The target is hemagglutinin from Pseudomonadota, possibly a single domain of it: MKNSVQKSSQQYQGQSVYKATDDVGEYIKKGDQFYLDGQHKDHLEVFDKRGNFRAVLNLDGSLNEAKTKAAEGRKFK

The starting antibody Fv, numbered sequentially along each chain: VH: EVQLVESGGGLVQPGGSLKLSCAASGFTFSDSTMHWVRQASGKGLEWVGRIEDKINNSATAYAASMRGRLTISRDDSKNTAFLQMNSLKSDDTAMYYCVILAYSAVFQWGQGTLVTVSS VL: DIVMTQSPLSLSVTPGEPASISCRSSQSLSFIELLTPLEWYLQKPGQSPQPLIYLGSERASGVPDRFSGSGSGTDFTLKIIRVEAEDAGTYYCMQYYNRPLTFGQGTRLEIK

Computed backbone of the complex, before any changes:
Amino acid sequence: MKNSVQKSSQQYQGQSVYKATDDVGEYIKKGDQFYLDGQHKDHLEVFDKRGNFRAVLNLDGSLNEAKTKAAEGRKFK
Amino acid sequence: EVQLVESGGGLVQPGGSLKLSCAASGFTFSDSTMHWVRQASGKGLEWVGRIEDKINNSATAYAASMRGRLTISRDDSKNTAFLQMNSLKSDDTAMYYCVILAYSAVFQWGQGTLVTVSS
Amino acid sequence: DIVMTQSPLSLSVTPGEPASISCRSSQSLSFIELLTPLEWYLQKPGQSPQPLIYLGSERASGVPDRFSGSGSGTDFTLKIIRVEAEDAGTYYCMQYYNRPLTFGQGTRLEIK
Repeated sequence: MKNSVQKSSQQYQGQSVYKATDDVGEYIKKGDQFYLDGQHKDHLEVFDKRGNFRAVLNLDGSLNEAKTKAAEGRKFK
Repeated sequence: EVQLVESGGGLVQPGGSLKLSCAASGFTFSDSTMHWVRQASGKGLEWVGRIEDKINNSATAYAASMRGRLTISRDDSKNTAFLQMNSLKSDDTAMYYCVILAYSAVFQWGQGTLVTVSS
Repeated sequence: DIVMTQSPLSLSVTPGEPASISCRSSQSLSFIELLTPLEWYLQKPGQSPQPLIYLGSERASGVPDRFSGSGSGTDFTLKIIRVEAEDAGTYYCMQYYNRPLTFGQGTRLEIK
């Protein structure tokens, strides 16, 4: 998956925000933005390019179903 | 400040049982997954099991080598997790640590509690 | 389970000289290339493990800049550019990419 993710200059809660330049695994789509959770740093929070919540992923890219359900409706910025 | 304090270790005979505690403070314990890790004297670190946070219904998992002999539980009202160990063998002799990733970039470790299984 | 294999298992280093410790994983730890869920620890005698490096390359708070972590995929390295006496102990790598947490077998560092 070379060159599928870029680190942006944006920070959120002390974590760098990354942008997908291509699809990454099942749940990250081109244009999505994501960051490592600032509180526990054991999962990724994924939003589309418009800031709508998409998913919470474990660090191996698998879906964290419970946390995804808990975060439905969140808006990034 | 995050603090983890293990207790309940001691000397027990083979085939015996022991219940360890991990008392947590300085963070929202119910939001955190907690792991037990052990280390025999002069040996490496070995993951033993975990108990998930409240959102994941406090689900448990155990190392294959310990399957059937352990029960991990938690009491979030007391910020405490427990490791119930049964049918103990001499090779279960080890320092037992509770380990958590909370409010830090790094995993936080307690000081450990020693379990000695000997006749 | 992801198997973590360290080398060497023991090394002896003269103060002021560099040291390098390798850790290999049985599968890639990289879903996101820039985020490697790997921690390095130093355990001094009679103490619990002390974090040194997280996410493969980031120094934990209070860790001197003579420690650095690098690597990607399946090969990871901890380097100490100038070893000091207080660096003696056993070093472990740990992956938290996938369940369960797994550790390398340890590398004992002695100071000559």

All structures here are computer models, and the effects on binding are predicted from them rather than measured.

Step 1 makes VH D53->G / VL L35->V, a predicted loss. In the starting design, VH D53 forms a salt bridge with target K67, and VL L35 rests against target Y18. Glycine removes the charge and valine shortens the hydrophobic reach. Either could matter, but the variant has no reliable pose to inspect. The starting design is kept.

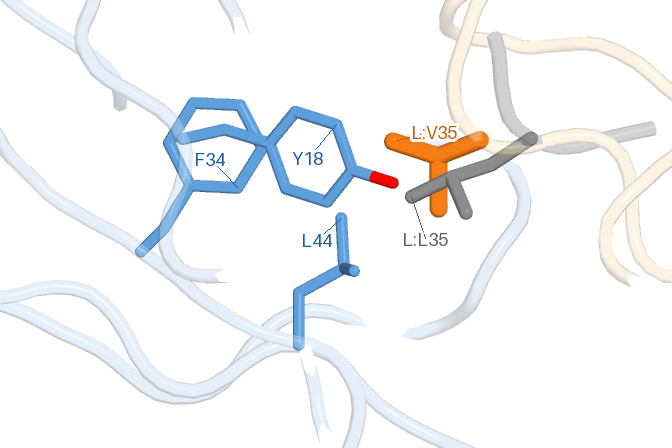
VL L35->V near target Y18, F34 and L44, with the old side chain gray, the new one orange and target residues blue. Only one of the repeated predictions is pictured each time, with dashes for its possible hydrogen bonds; some don't hold up in repeat predictions, and the text doesn't count them.

Step 2 tries VH D53->G / VH A105->K, and predicted affinity decreases sharply. The salt bridge to target K67 is again given up, while VH A105, which grazes target K41, becomes long and positively charged. Crowding or repulsion between the lysines is plausible, though the model cannot place this variant with confidence.

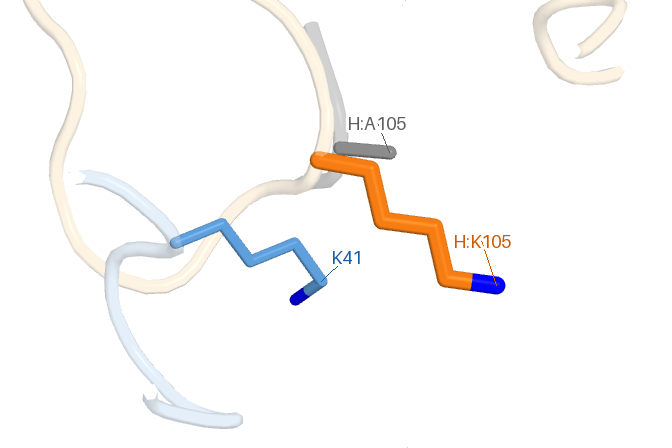
VH A105->K beside target K41, with the variant laid onto the earlier design's pose.

With VH S32->Y / VH L101->P in step 3, the modelled interface improves. VH S32 only brushed target H40, whereas the tyrosine lies against target Q39. In CDR-H3, VH L101 contacted target D42, and the proline instead fits along target Q39, H40 and K41. VH D53 gains a hydrogen bond to target H40, although VH Y103 loses its packing against target Q39. A larger side chain and a stiffer backbone may together suit this target loop. The pair is carried forward as the best design so far.

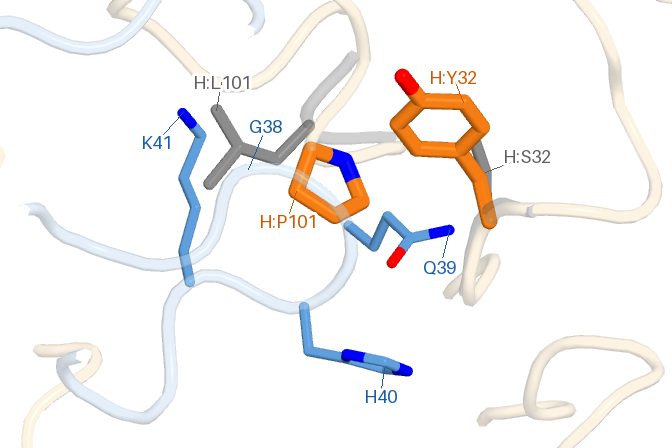
VH L101->P and VH S32->Y by target G38, Q39, H40 and K41, with the old binder laid onto the new pose.

Step 4, VL F31->I / VL R99->K, is predicted to be neutral. VL F31 spreads over target V24, I28, L44, D60 and G61; isoleucine covers just L44 and L59. Its neighbour VL I32 shifts toward those same target leucines and bonds to the backbone of L59, which may compensate. VL K99 preserves the arginine's salt bridge with target D42. Neither mutation is kept.

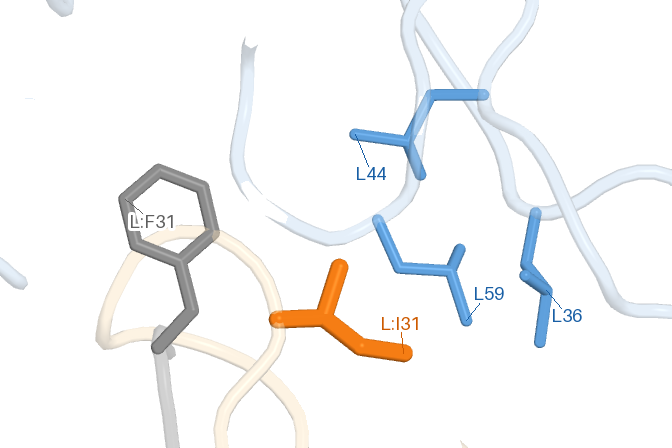
VL F31->I near target L36, L44 and L59, with the old binder laid onto the new pose.

In step 5, VH A105->G / VL L34->G brings a large predicted loss. The backbone of VH A105 hydrogen-bonds to target K41, and VL L34 leans on target V5. The glycines remove hydrophobic surface and may loosen both binder loops, but without a dependable pose this remains an inference.

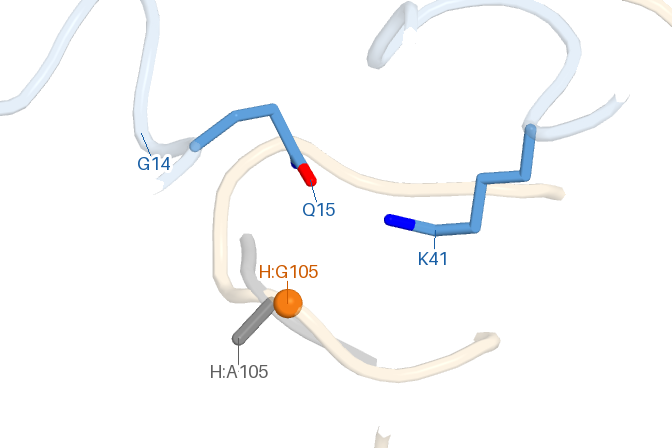
VH A105->G near target G14, Q15 and K41.

Step 6 introduces VH Y32->L / VH D53->L, leaving predicted affinity about the same. VH L32 takes over the tyrosine's contact with target Q39. VH L53 stays against target H40 but cannot make the aspartate's hydrogen bond; VH T33 now bonds to that histidine, and VH Y103 to target Q39. Neighbours seem able to make up the difference. The step 3 design stays.

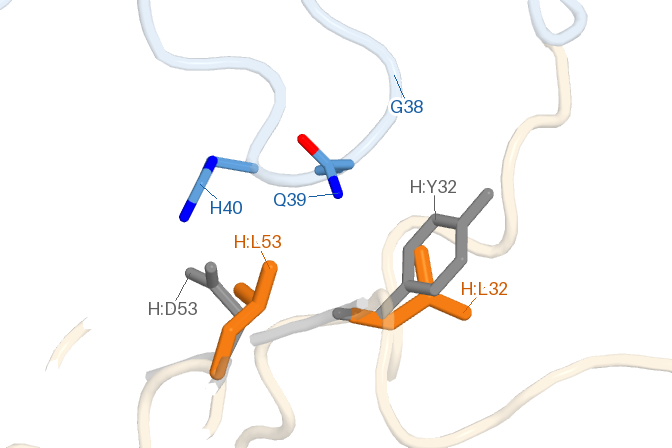
VH Y32->L and VH D53->L beside target G38, Q39 and H40.

VH N56->Y / VL R99->K, in step 7, is predicted to be neutral. The hydrogen bond from VH N56 to target H40 gives way to ring contacts with target H40 and K67. VL K99 retains the salt bridge to target D42, but VH E52 moves close to that same negative charge. These effects may cancel, and the pair is set aside.

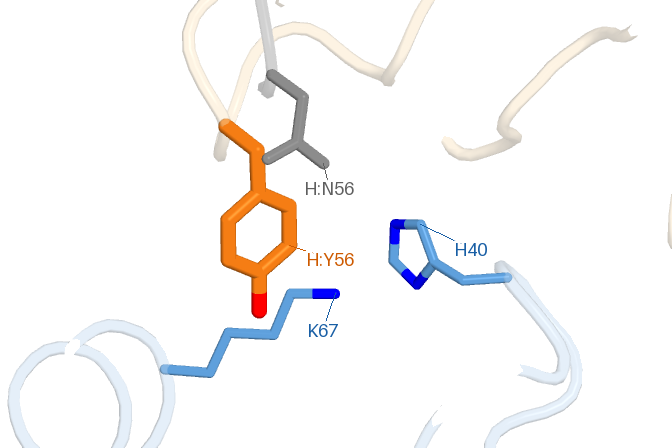
VH N56->Y next to target H40 and K67.

For step 8, VH D31->Y / VH P101->N, the modelled interface deteriorates markedly. VH position 31 keeps its hydrogen bond to target Q39, which uses the binder's backbone. VH N101 holds on to target K41 but gives up the proline's contacts with Q39 and H40, and VH D53 packs less against target H40. Losing the proline's fit is a likely cause, though the tyrosine may contribute.

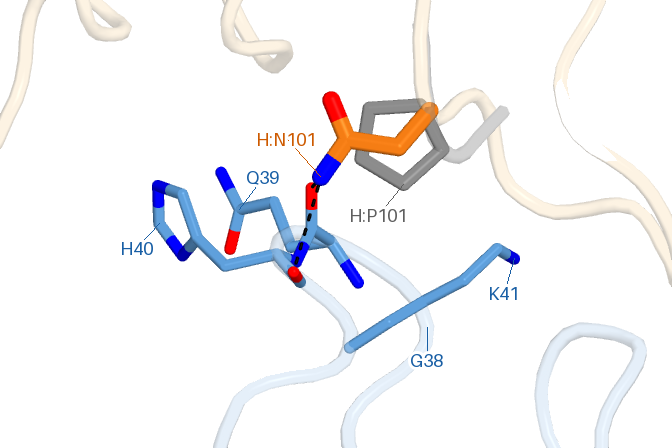
VH P101->N along target G38, Q39, H40 and K41.

Step 9 tests VH A105->N / VL Y97->N, which is predicted to be deleterious. VH N105 trades the backbone bond to target K41 for hydrogen bonds with target G14 and S16. VL Y97 covered target L59 and D60, while the smaller asparagine hardly reaches L59. The new polar contacts apparently do not repay what is lost.

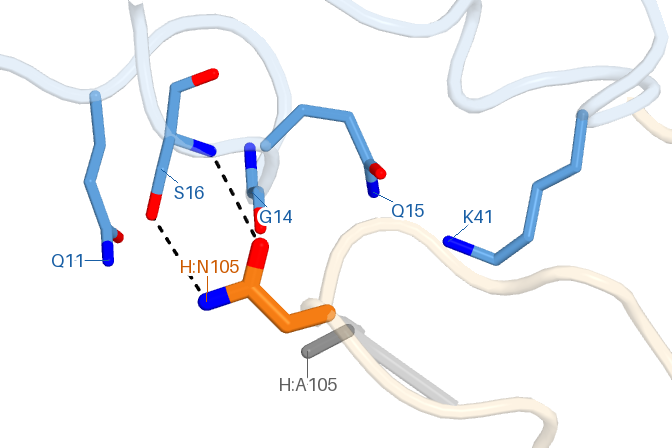
VH A105->N near target Q11, G14, Q15, S16 and K41.

Predicted affinity decreases with VH T33->E / VH A105->G in step 10. VH T33 makes a backbone-to-backbone hydrogen bond with target Q39; glutamate loses it and rests against target H40. VH G105 still bonds to target K41, and VH A102 joins it. Suspicion therefore falls on VH position 33, although the glycine is not tested alone.

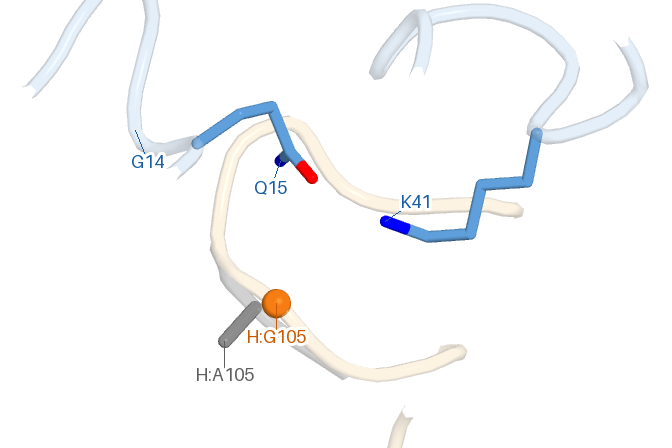
VH A105->G, with target G14, Q15 and K41 drawn.

Step 11 combines VH N56->L / VL P37->F for a predicted gain. VH L56 gives up the hydrogen bond to target H40 and remains only in faint contact. VL P37 touched target L59, while phenylalanine spans both L36 and L59, a good match for an aromatic ring. Elsewhere in CDR-L1, VL F31 gains target F34 while leaving V24 and D60, VL I32 reaches target M1, and VL L34 reaches target K2. Broader hydrophobic coverage probably explains the result, though the mutations are not separated. This becomes the best design so far.

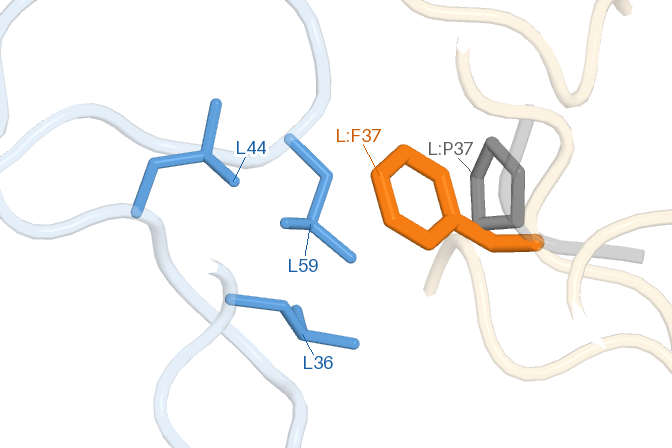
VL P37->F beside target L36, L44 and L59.

In step 12, VL E33->D / VL L34->V, the modelled interface deteriorates. Either acid at VL position 33 only skims target K2. VL L34 reaches target K2, V5 and Y18, but valine retains only V5, and VL F31 and I32 lose their contacts with target F34 and M1, respectively. Valine seems too short for this surface.

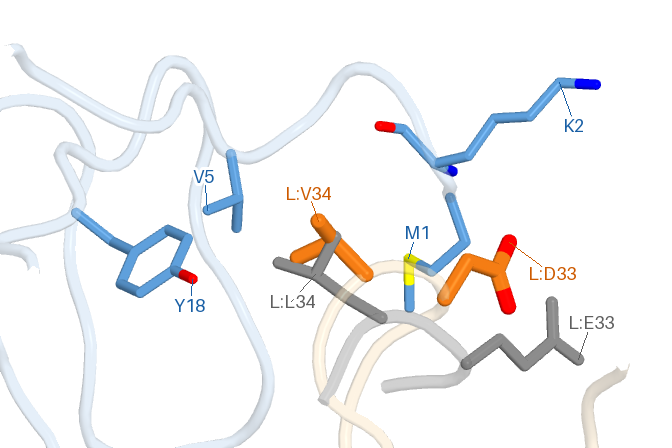
VL L34->V and VL E33->D near target M1, K2, V5 and Y18.

Step 13 applies VH Y32->M / VH A105->K and is predicted to be strongly deleterious. The original residues contact target Q39 and K41, respectively; no trustworthy pose emerges for their replacements. Leucine was tolerated at VH position 32, and lysine at VH position 105 also featured in the large loss of step 2, making the lysine the likelier culprit.

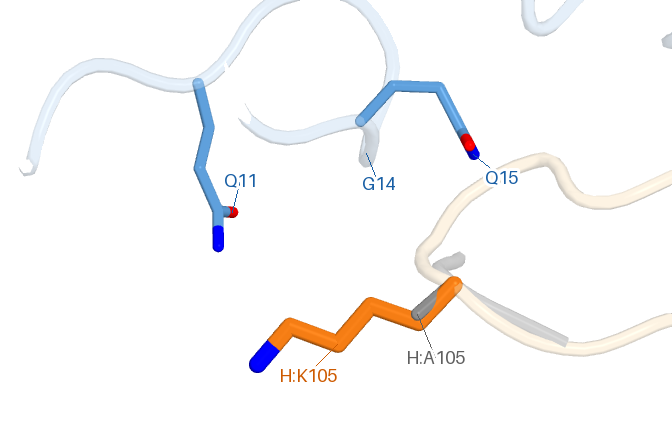
VH A105->K near target Q11, G14 and Q15, with the variant laid onto the earlier design's pose.

VH S104->G / VH A105->S in step 14 makes little predicted difference. The backbone hydrogen bonds from these positions to target Q15 and K41 both survive, and VH S105 adds a bond to the backbone of target G14. Small replacements seem acceptable here, perhaps because the main chain does most of the work. The step 11 design is retained.

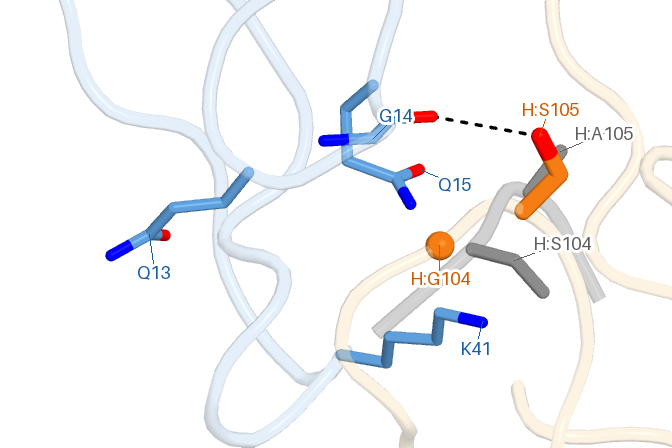
VH S104->G and VH A105->S near target Q13, G14, Q15 and K41.

Step 15, VH T33->K / VL F31->L, gives a large predicted loss. VH K33 contacts target H40 and forms a salt bridge with D42, but its backbone bond to target Q39 disappears, as does that of VH D31. VL F31 nestled among target I28, F34, L44 and G61, whereas leucine makes only glancing contacts in the area. Both sites appear to suffer. Since isoleucine was tolerated in step 4, VL position 31 may depend more on fit than on aromaticity.

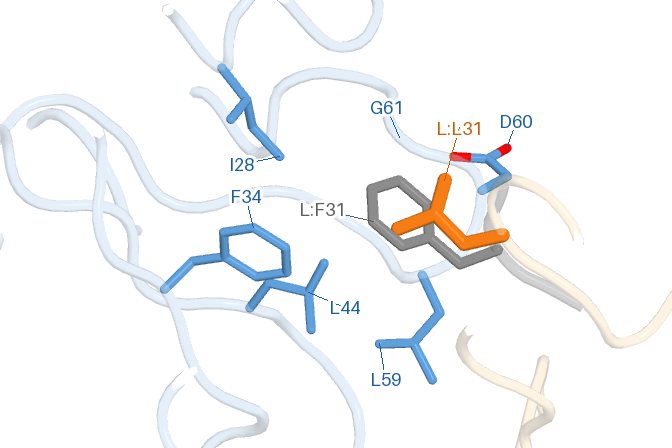
VL F31->L among target I28, F34, L44, L59, D60 and G61.

With VH S104->Q / VH F107->D in step 16, predicted affinity decreases steeply. VH S104 bonds to target Q15 through its backbone, and VH F107 lies against target K41. Aspartate might pair with that lysine but removes the ring's broad surface, while glutamine may crowd the loop. The pose is too uncertain to check either idea.

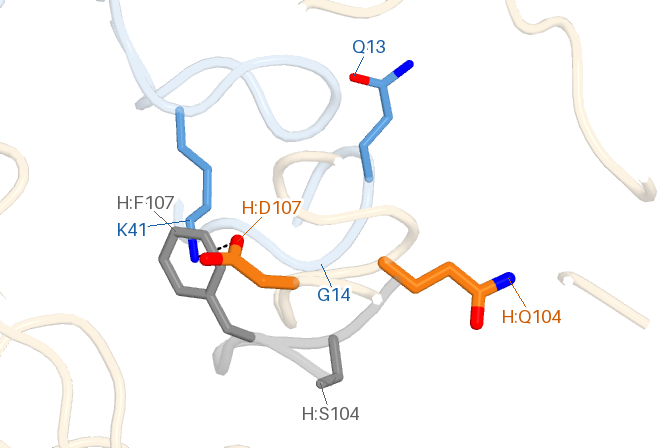
VH S104->Q and VH F107->D near target Q13, G14 and K41.

The best design overall comes from step 11 and carries VH S32->Y / VH N56->L / VH L101->P / VL P37->F. It is a large predicted gain over the start, with an interface modelled at moderate confidence.

Its sequence is: VH: EVQLVESGGGLVQPGGSLKLSCAASGFTFSDYTMHWVRQASGKGLEWVGRIEDKILNSATAYAASMRGRLTISRDDSKNTAFLQMNSLKSDDTAMYYCVIPAYSAVFQWGQGTLVTVSS VL: DIVMTQSPLSLSVTPGEPASISCRSSQSLSFIELLTFLEWYLQKPGQSPQPLIYLGSERASGVPDRFSGSGSGTDFTLKIIRVEAEDAGTYYCMQYYNRPLTFGQGTRLEIK

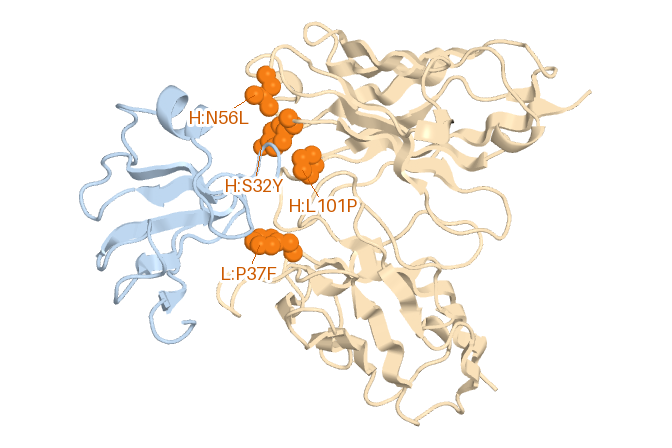
The final complex, with the target pale blue, the binder pale orange and side chains that differ from the start as orange spheres.

The predictions favor a binder that holds two parts of this target, although paired mutations leave individual contributions uncertain. The first is the target loop from G38 to D42. It is best met by proline at VH 101, tyrosine or leucine at VH 32, and threonine at VH 33, whose backbone bonds to target Q39. Small residues suit VH 104 and 105, the ring of VH F107 covers target K41, and arginine or lysine at VL 99 pairs with target D42.

The second is the largely hydrophobic surface around target V5, Y18, F34, L36, L44 and L59. Here the models favor substantial nonpolar or aromatic side chains: phenylalanine at VL 37, phenylalanine or isoleucine at VL 31, leucine at VL 34 and 35, and tyrosine at VL 97.

They argue against charged residues at VH 33, lysine at VH 105, glycine at VH 53, asparagine at VH 101, and trimming VL L34, L35 or Y97. An added salt bridge or hydrogen bond is not expected to help if it comes at the cost of close packing or the backbone bonds to target Q39 and K41.